The starting design was a nanobody modelled against a largely helical face of an X8 domain-containing protein from Pentapetalae.

Target sequence: MAKSTGSLVFLSIFTLLLSCNLGGHLKFANGMLDQESWCVAKPSTIDVALNDNIQYGCIALGDCKMIQPGGSCFYPNTLLNHASVVMNQYYAANGRNTWNCFFSGSGLFVVSDPSYANCTYA

Starting nanobody: EVQLVESGGGVVQPGGSLRLSCAASGFKYRPPFMYWYRQAAGIERELIARIIGVGDTYYVDSVKGRFTISRDNSENTMYLQMNSLRAEDTGLYYCAAAQYNFETGEITKYWGQGTLVTVSS

In silico complex, binder last:
Amino acid sequence: MAKSTGSLVFLSIFTLLLSCNLGGHLKFANGMLDQESWCVAKPSTIDVALNDNIQYGCIALGDCKMIQPGGSCFYPNTLLNHASVVMNQYYAANGRNTWNCFFSGSGLFVVSDPSYANCTYA
Amino acid sequence: EVQLVESGGGVVQPGGSLRLSCAASGFKYRPPFMYWYRQAAGIERELIARIIGVGDTYYVDSVKGRFTISRDNSENTMYLQMNSLRAEDTGLYYCAAAQYNFETGEITKYWGQGTLVTVSS
């Protein structure tokens, strides 16, 4: 049975502090909504890897205005935040498959919506 | 100054092999996407192979199984091993790389000058 349908989201803090909610996605028959999942960077990811993930994701997506100055996800202005937003955008755009969150082992699969303030994760 | 410099082109007989190299320099960050394009006389430049990082590869059908794209561990040099060459493989071979500018948000594609491959009897 799915949990965490929007109402259990730890917005800003969850994006900055990775936590394991055990609400995991469960696929249901007959039109029941699948539990959403997101892809963020592991907090231990070094800057070189975060830069690589941003480069890869933004080139693959063709646009990363959300992490630019004036974008809804620009703040906090950290590589960890920017990479997480981009990695998730890539993950969502490519079907939310587990391999789309790999990013050379730096991807962390989360089941609570990491959106915060004006920054809405796809 | 970003530069992509191809080398290894030349004249070979059908069935022969060539190895092209693309030396990349001047990138602030290593480009994650690198490409080989081919342009035969009178047609548009076509993508023939792409590599992401050092191992995620794509090939168009006409070269699949004959050409191998690779990239060294430093990711500063990309290669195209071309085996079982055919007359239709004749053309200018271009190296390309894409980079995202973290400050402006622009994605720029950089091109080499091309290296000529001629497959003839």

With each chain numbered sequentially, not by an antibody scheme, the binder's CDR1 set Tyr29 against target Asn51, Pro32 against Gln55, Tyr56 and Ile59, and Phe33 against Tyr56 and Ile59. Ile52 of CDR2 also met target Tyr56. In CDR3, Tyr100 lay against target Ile54, Gln55, Cys58 and Cys64, with a backbone hydrogen bond to Gln55 and a further hydrogen bond to Gln68. Binder Phe102 covered target Asn51, Ile54 and Gln55, and its backbone, like that of Gly105, bonded to target Gln68. Binder Ala98 and Ile107 leaned on target Ile59, with Ile107 also reaching Gly62. All structures and effects described here come from computed predictions of the interface, not from measurements.

The first mutant, Y100Q, gave a predicted loss of affinity. The binder's ring had rested on target Ile54, Gln55, Cys58 and Cys64, and with glutamine the nanobody could not be placed reliably. A flexible amide probably covers this mostly nonpolar patch poorly.

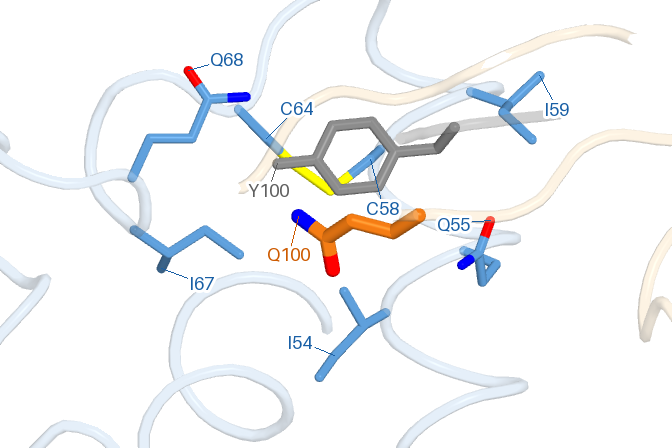
Y100Q near target Ile54, Gln55, Cys58, Cys64 and Gln68, with the old side chain gray, the new one orange and target residues blue. Only one of the repeated predictions is pictured each time, with dashes for its possible hydrogen bonds; the text follows the consensus of the predictions, so the two can differ.

Combining R30H with Y100T was expected to reduce affinity. Binder Arg30 had only grazed target Asp52, whereas Tyr100 had been closely engaged. No dependable pose emerged, and although the missing ring is the likelier cause, the two mutations were not separated.

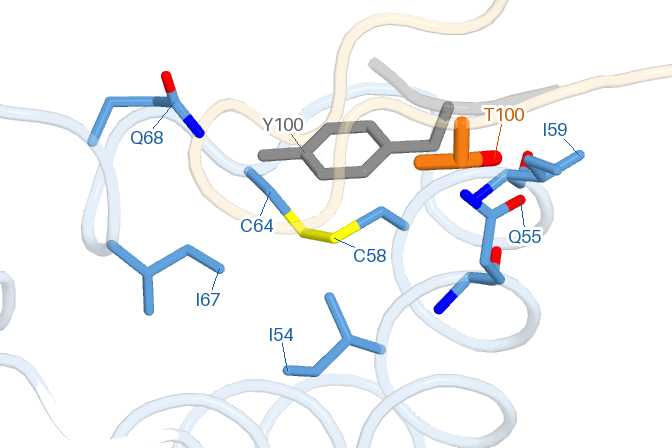
Y100T, laid onto the earlier design's pose, beside target Ile54, Gln55, Cys58 and Cys64.

I52T brought a predicted loss. Binder Ile52 had sat against target Tyr56, and the threonine mutant had no convincing placement. A smaller, more polar side chain presumably offers that aromatic ring too little surface. The starting design remained the running best.

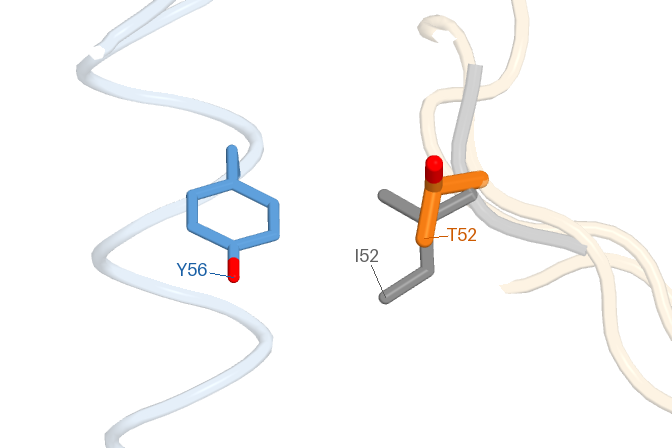
I52T, laid onto the earlier design's pose, beside target Tyr56.

F102L was expected to enhance affinity and became the running best. Leucine kept the contact with target Ile54 and the backbone hydrogen bond to Gln68 but released Asn51 and Gln55, while binder Tyr29 now reached Gln55. The smaller hydrophobic side chain may have let the loops settle more easily against the helix.

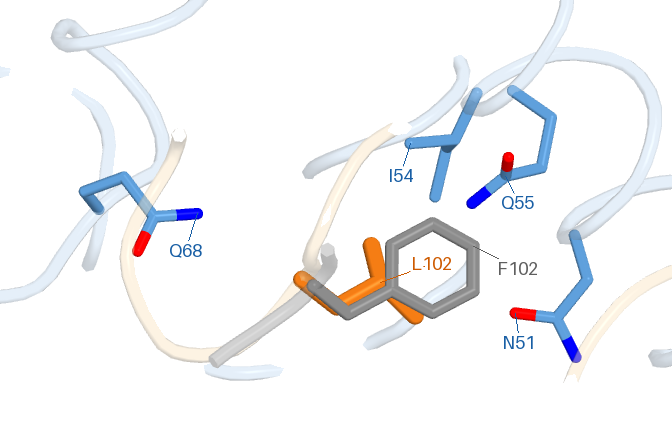
F102L among target Asn51, Ile54, Gln55 and Gln68.

E103Y left predicted affinity about the same and was not kept. The glutamate had skimmed target Gln68, while the tyrosine rested on Pro69. The pose shifted, bringing binder Tyr29 onto target Asp47 and Val48 and letting Tyr100 bond to the backbone of target Cys64. However, CDR1 gave up contacts with target Gln55, Ile59 and Ala60, so the exchanges may have cancelled.

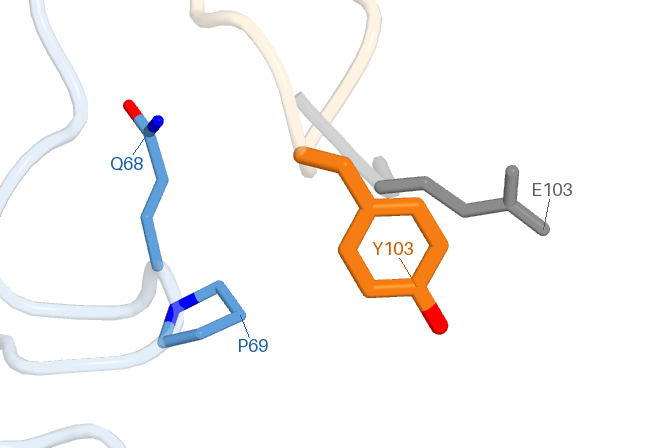
E103Y beside target Gln68 and Pro69.

With V54N, predicted affinity was essentially unchanged, and the running best stood. Binder Val54 had no consistent partner, and asparagine only brushed target Ser104. Binder Tyr100 gained a hydrogen bond to the target's Cys64 backbone, while some packing on target Ile54, Gln55 and Ile59 disappeared.

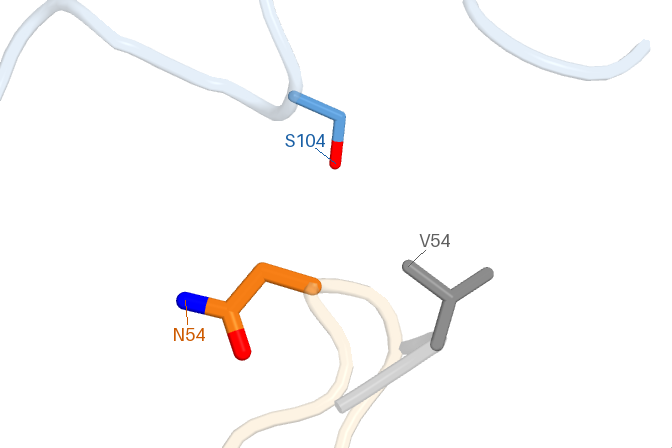
V54N near target Ser104, with the old binder laid onto the new pose.

I52F produced a predicted gain and was carried forward with F102L. Isoleucine had reached only target Tyr56, but phenylalanine spanned Asp52 as well, which suggests that a broad ring suits this side of the helix. The pose shifted: binder Tyr29 traded target Gln55 for Val48, Pro32 traded target Tyr56 and Ile59 for Asp52, and Tyr100 bonded to the target's Cys64 backbone.

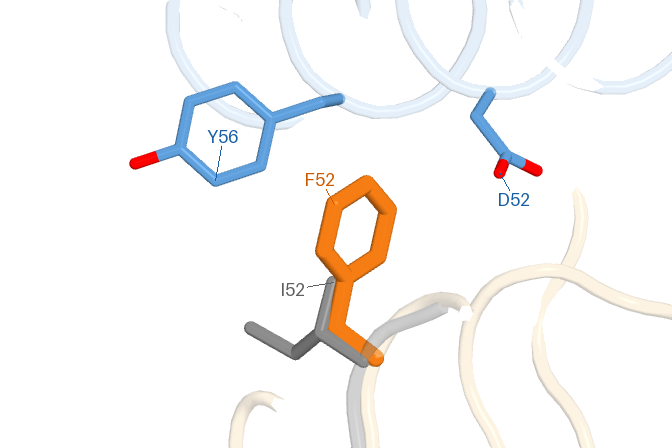
I52F beside target Asp52 and Tyr56, with the old binder laid onto the new pose.

A98P was expected to reduce affinity and was set aside. Binder Ala98 no longer had a lasting contact in the running best. Proline reached target Ile59, but binder Phe52 came away from target Asp52. Proline restricts the backbone, and in this setting the adjustment may have cost more than the new contact returned.

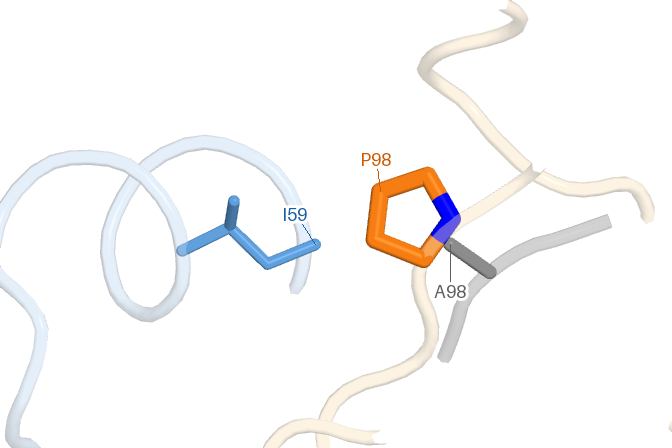
A98P next to target Ile59.

A98P together with E103Y gave a predicted gain, and both joined the running best. Binder Pro98 met target Ile59, and Tyr103 replaced a glancing contact with target Gln68 by packing on Pro69. Binder Tyr100 lost its bond to target Cys64, and Leu102 left target Ile54. Only E103Y distinguished this mutant from the previous one, so the tyrosine helped when Pro98 was present, plausibly because aromatic rings stack well on prolines such as the target's. Since it had been neutral earlier, its benefit seemed to depend on Pro98, Phe52 or both.

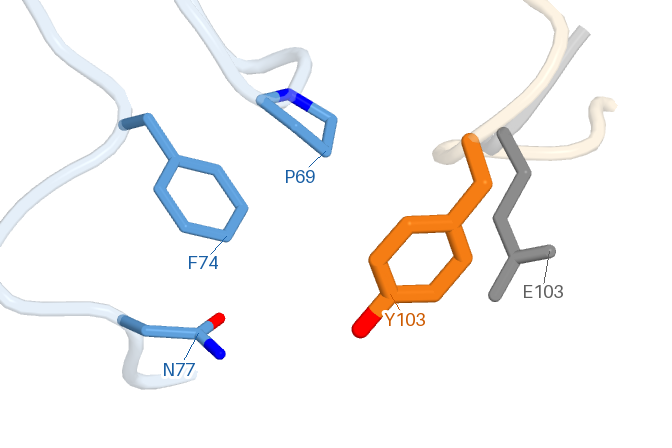
E103Y with target Pro69, Phe74 and Asn77.

The pair Y29D and Y100N caused a large predicted loss. Binder Tyr29 had covered target Asp47, Val48 and Asn51, and Tyr100 had covered target Cys58 and Cys64. Without these rings no reliable pose was found. Lost packing and a new negative charge near target Asp47 could both have contributed.

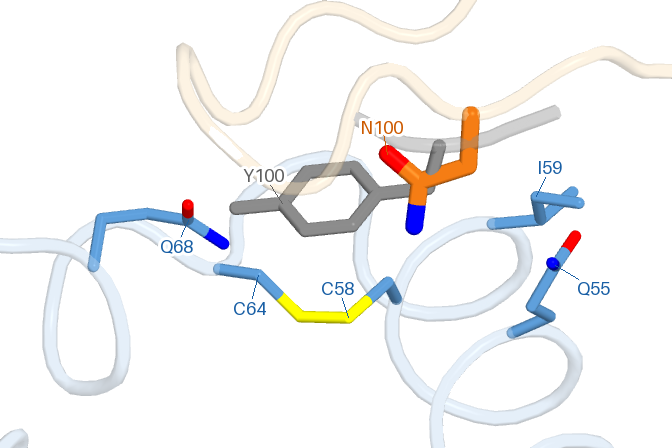
Y100N among target Gln55, Cys58, Ile59, Cys64 and Gln68.

Y29I with I107M was expected to reduce affinity sharply. Binder Ile29 kept target Asn51 but missed Asp47 and Val48, while Met107 lay on target Ile59 as isoleucine had. Binder Tyr103 also left target Pro69, although Tyr100 and Leu102 recovered their bond to target Cys64 and contact with Ile54, respectively. The shorter reach at position 29 is a plausible cause, but the methionine cannot be excluded.

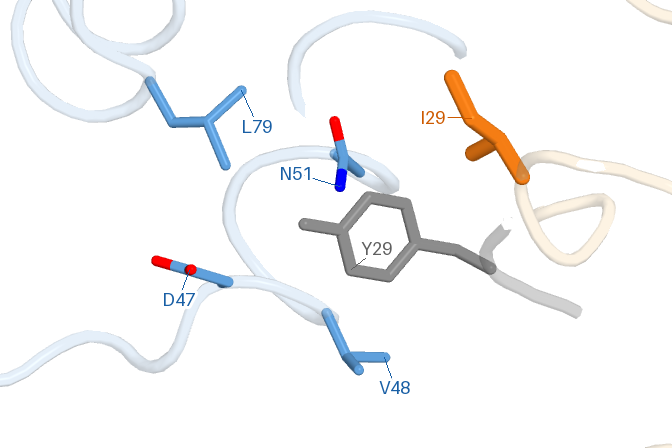
Y29I near target Asp47, Val48, Asn51 and Leu79.

G105I led to a large predicted loss. Both residues made only marginal contact with target Gln68, and binder Leu102 lost its packing on target Ile67. These contacts hardly explain the size of the effect. Glycine may allow a CDR3 backbone shape that a branched residue resists.

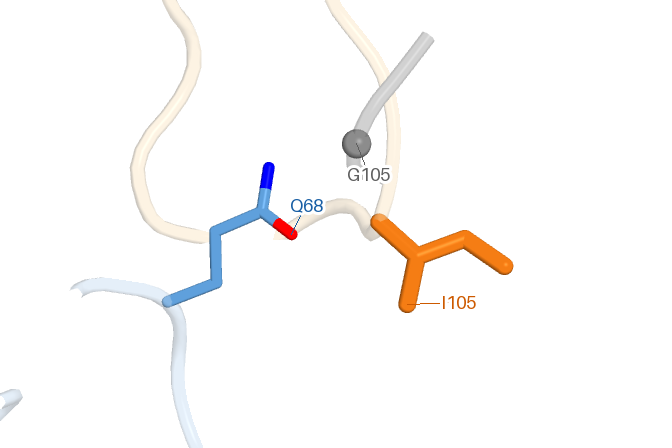
G105I beside target Gln68.

R30Y was expected to reduce affinity. In the running best, binder Arg30 lay against target Val48 and formed a salt bridge with Asp52. Tyrosine scarcely reached Asp52 and, being neutral, could not replace the charge pair, which probably accounts for the loss.

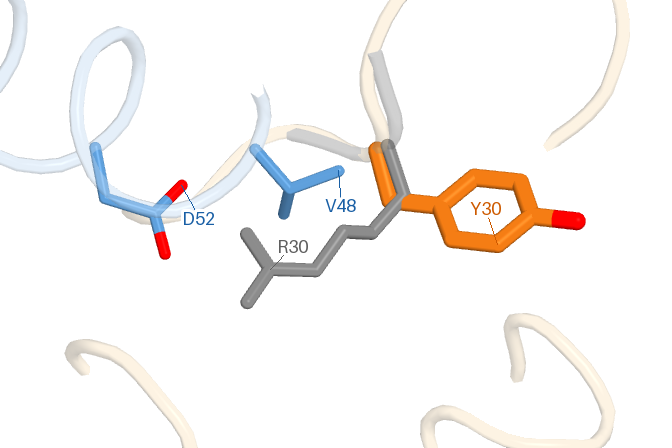
R30Y beside target Val48 and Asp52.

The reversion F52I gave a predicted loss, so phenylalanine stayed. Isoleucine held target Tyr56 but not Asp52. Binder Tyr29 and Pro32 slid back from target Asp47, Val48 and Asp52 toward Gln55, Tyr56 and Ile59, supporting the idea that the ring also helps to position CDR1.

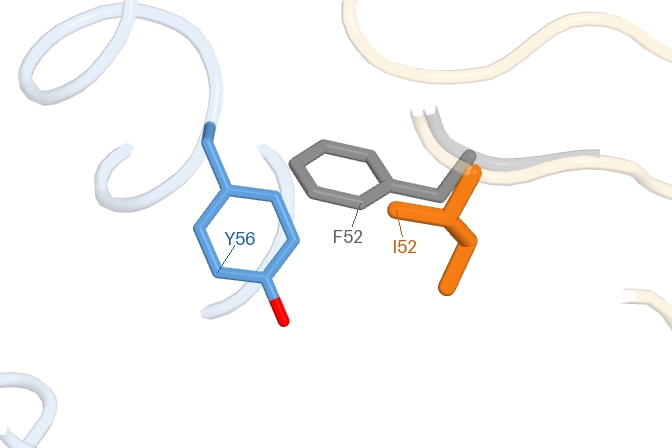
F52I next to target Tyr56, with the old binder laid onto the new pose.

Y100F was expected to enhance affinity and entered the running best. Phenylalanine preserved the packing on target Cys58 and Cys64 and the backbone hydrogen bond to Gln55, while binder Leu102 gained target His82. The tyrosine hydroxyl had no hydrogen bond to the target by this stage, so removing it may have spared the cost of burying an unpaired polar group.

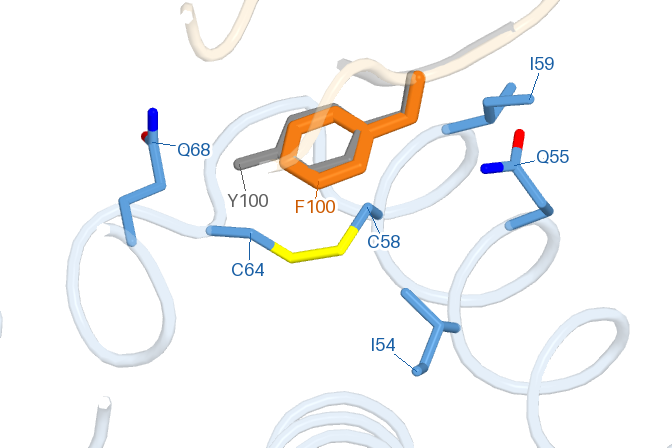
Y100F among target Ile54, Gln55, Cys58, Cys64 and Gln68.

Made on this background, V54N brought a predicted loss and was dropped. Neither residue engaged the target consistently, so direct contacts give no explanation. The effect may have been indirect, since CDR1 retreated from target Asp47 and Val48 toward Gln55, Tyr56 and Ile59, much as it had with F52I.

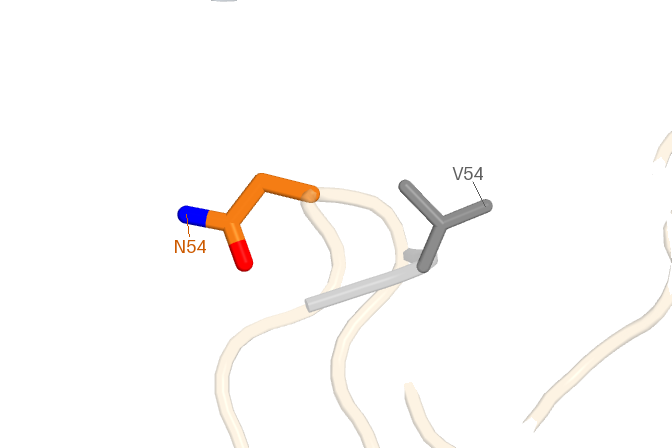
V54N, with the old binder laid onto the new pose and no target residue close enough to draw.

For Y29N, the predicted loss was large. Asparagine kept none of the tyrosine's packing on target Asp47, Val48 and Asn51. Binder Arg30 also left target Val48, and Leu102 exchanged target His82 for Gln68. This single mutation suggested that position 29 needs a large side chain to hold this end of the helix.

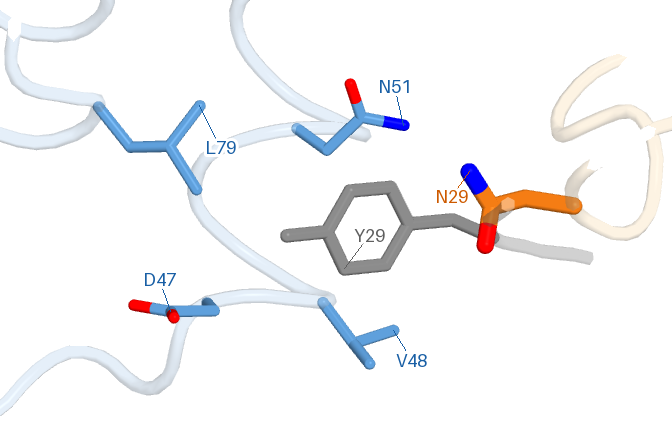
Y29N near target Asp47, Val48, Asn51 and Leu79.

I107L made no appreciable difference to predicted affinity, and isoleucine was retained. Either side chain rested on target Ile59, as might be expected of such similar residues. Elsewhere, binder Tyr29 gained target Leu79 while Leu102 lost target His82.

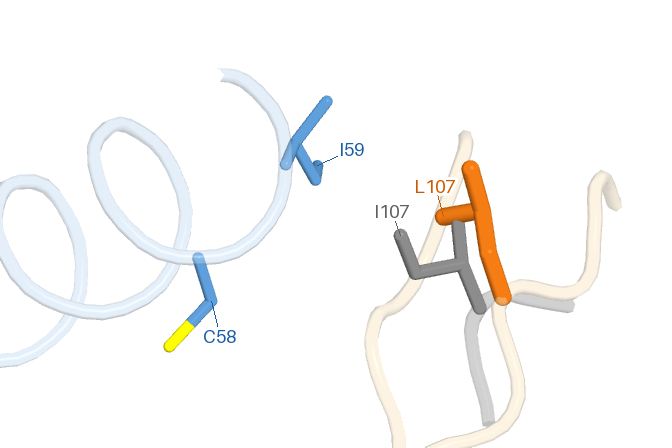
I107L beside target Cys58 and Ile59.

The best design overall carried I52F, A98P, Y100F, F102L and E103Y. Together these mutations were expected to enhance affinity greatly over the start, and the interface was modelled with confidence.

Final nanobody: EVQLVESGGGVVQPGGSLRLSCAASGFKYRPPFMYWYRQAAGIERELIARIFGVGDTYYVDSVKGRFTISRDNSENTMYLQMNSLRAEDTGLYYCAAPQFNLYTGEITKYWGQGTLVTVSS

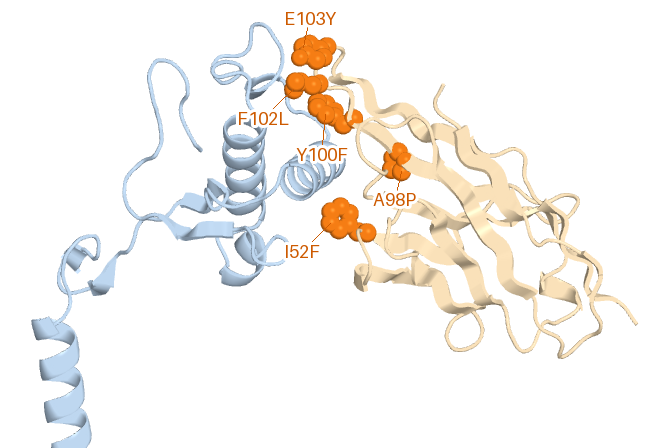
The whole final complex, with the target pale blue, the binder pale orange and side chains that differ from the start as orange spheres.

The predictions favored a binder that lays aromatic rings along the target's helical face from Asp47 to Ile59. Binder position 29 did best with tyrosine over target Asp47, Val48 and Asn51, position 52 with phenylalanine across Asp52 and Tyr56, and position 100 with phenylalanine on Cys58 and Cys64. Binder Arg30 supplied a positive charge for target Asp52, while Pro32 and Phe33, which were never varied, filled in along the helix.

In the rest of CDR3, the predictions favored leucine at 102, against target Ile67 and His82 with its backbone bonded to Gln68, and tyrosine at 103, against target Pro69 and Phe74. That tyrosine improved the design only when accompanied by binder Phe52 and Pro98, and the proline was unfavorable without it. Position 107 accepted isoleucine or leucine against target Ile59. The predictions argued against smaller or more polar replacements at binder positions 29, 52 and 100, against giving up the arginine at 30, and against a bulky residue in place of Gly105. Asparagine at binder position 54 was neutral at best.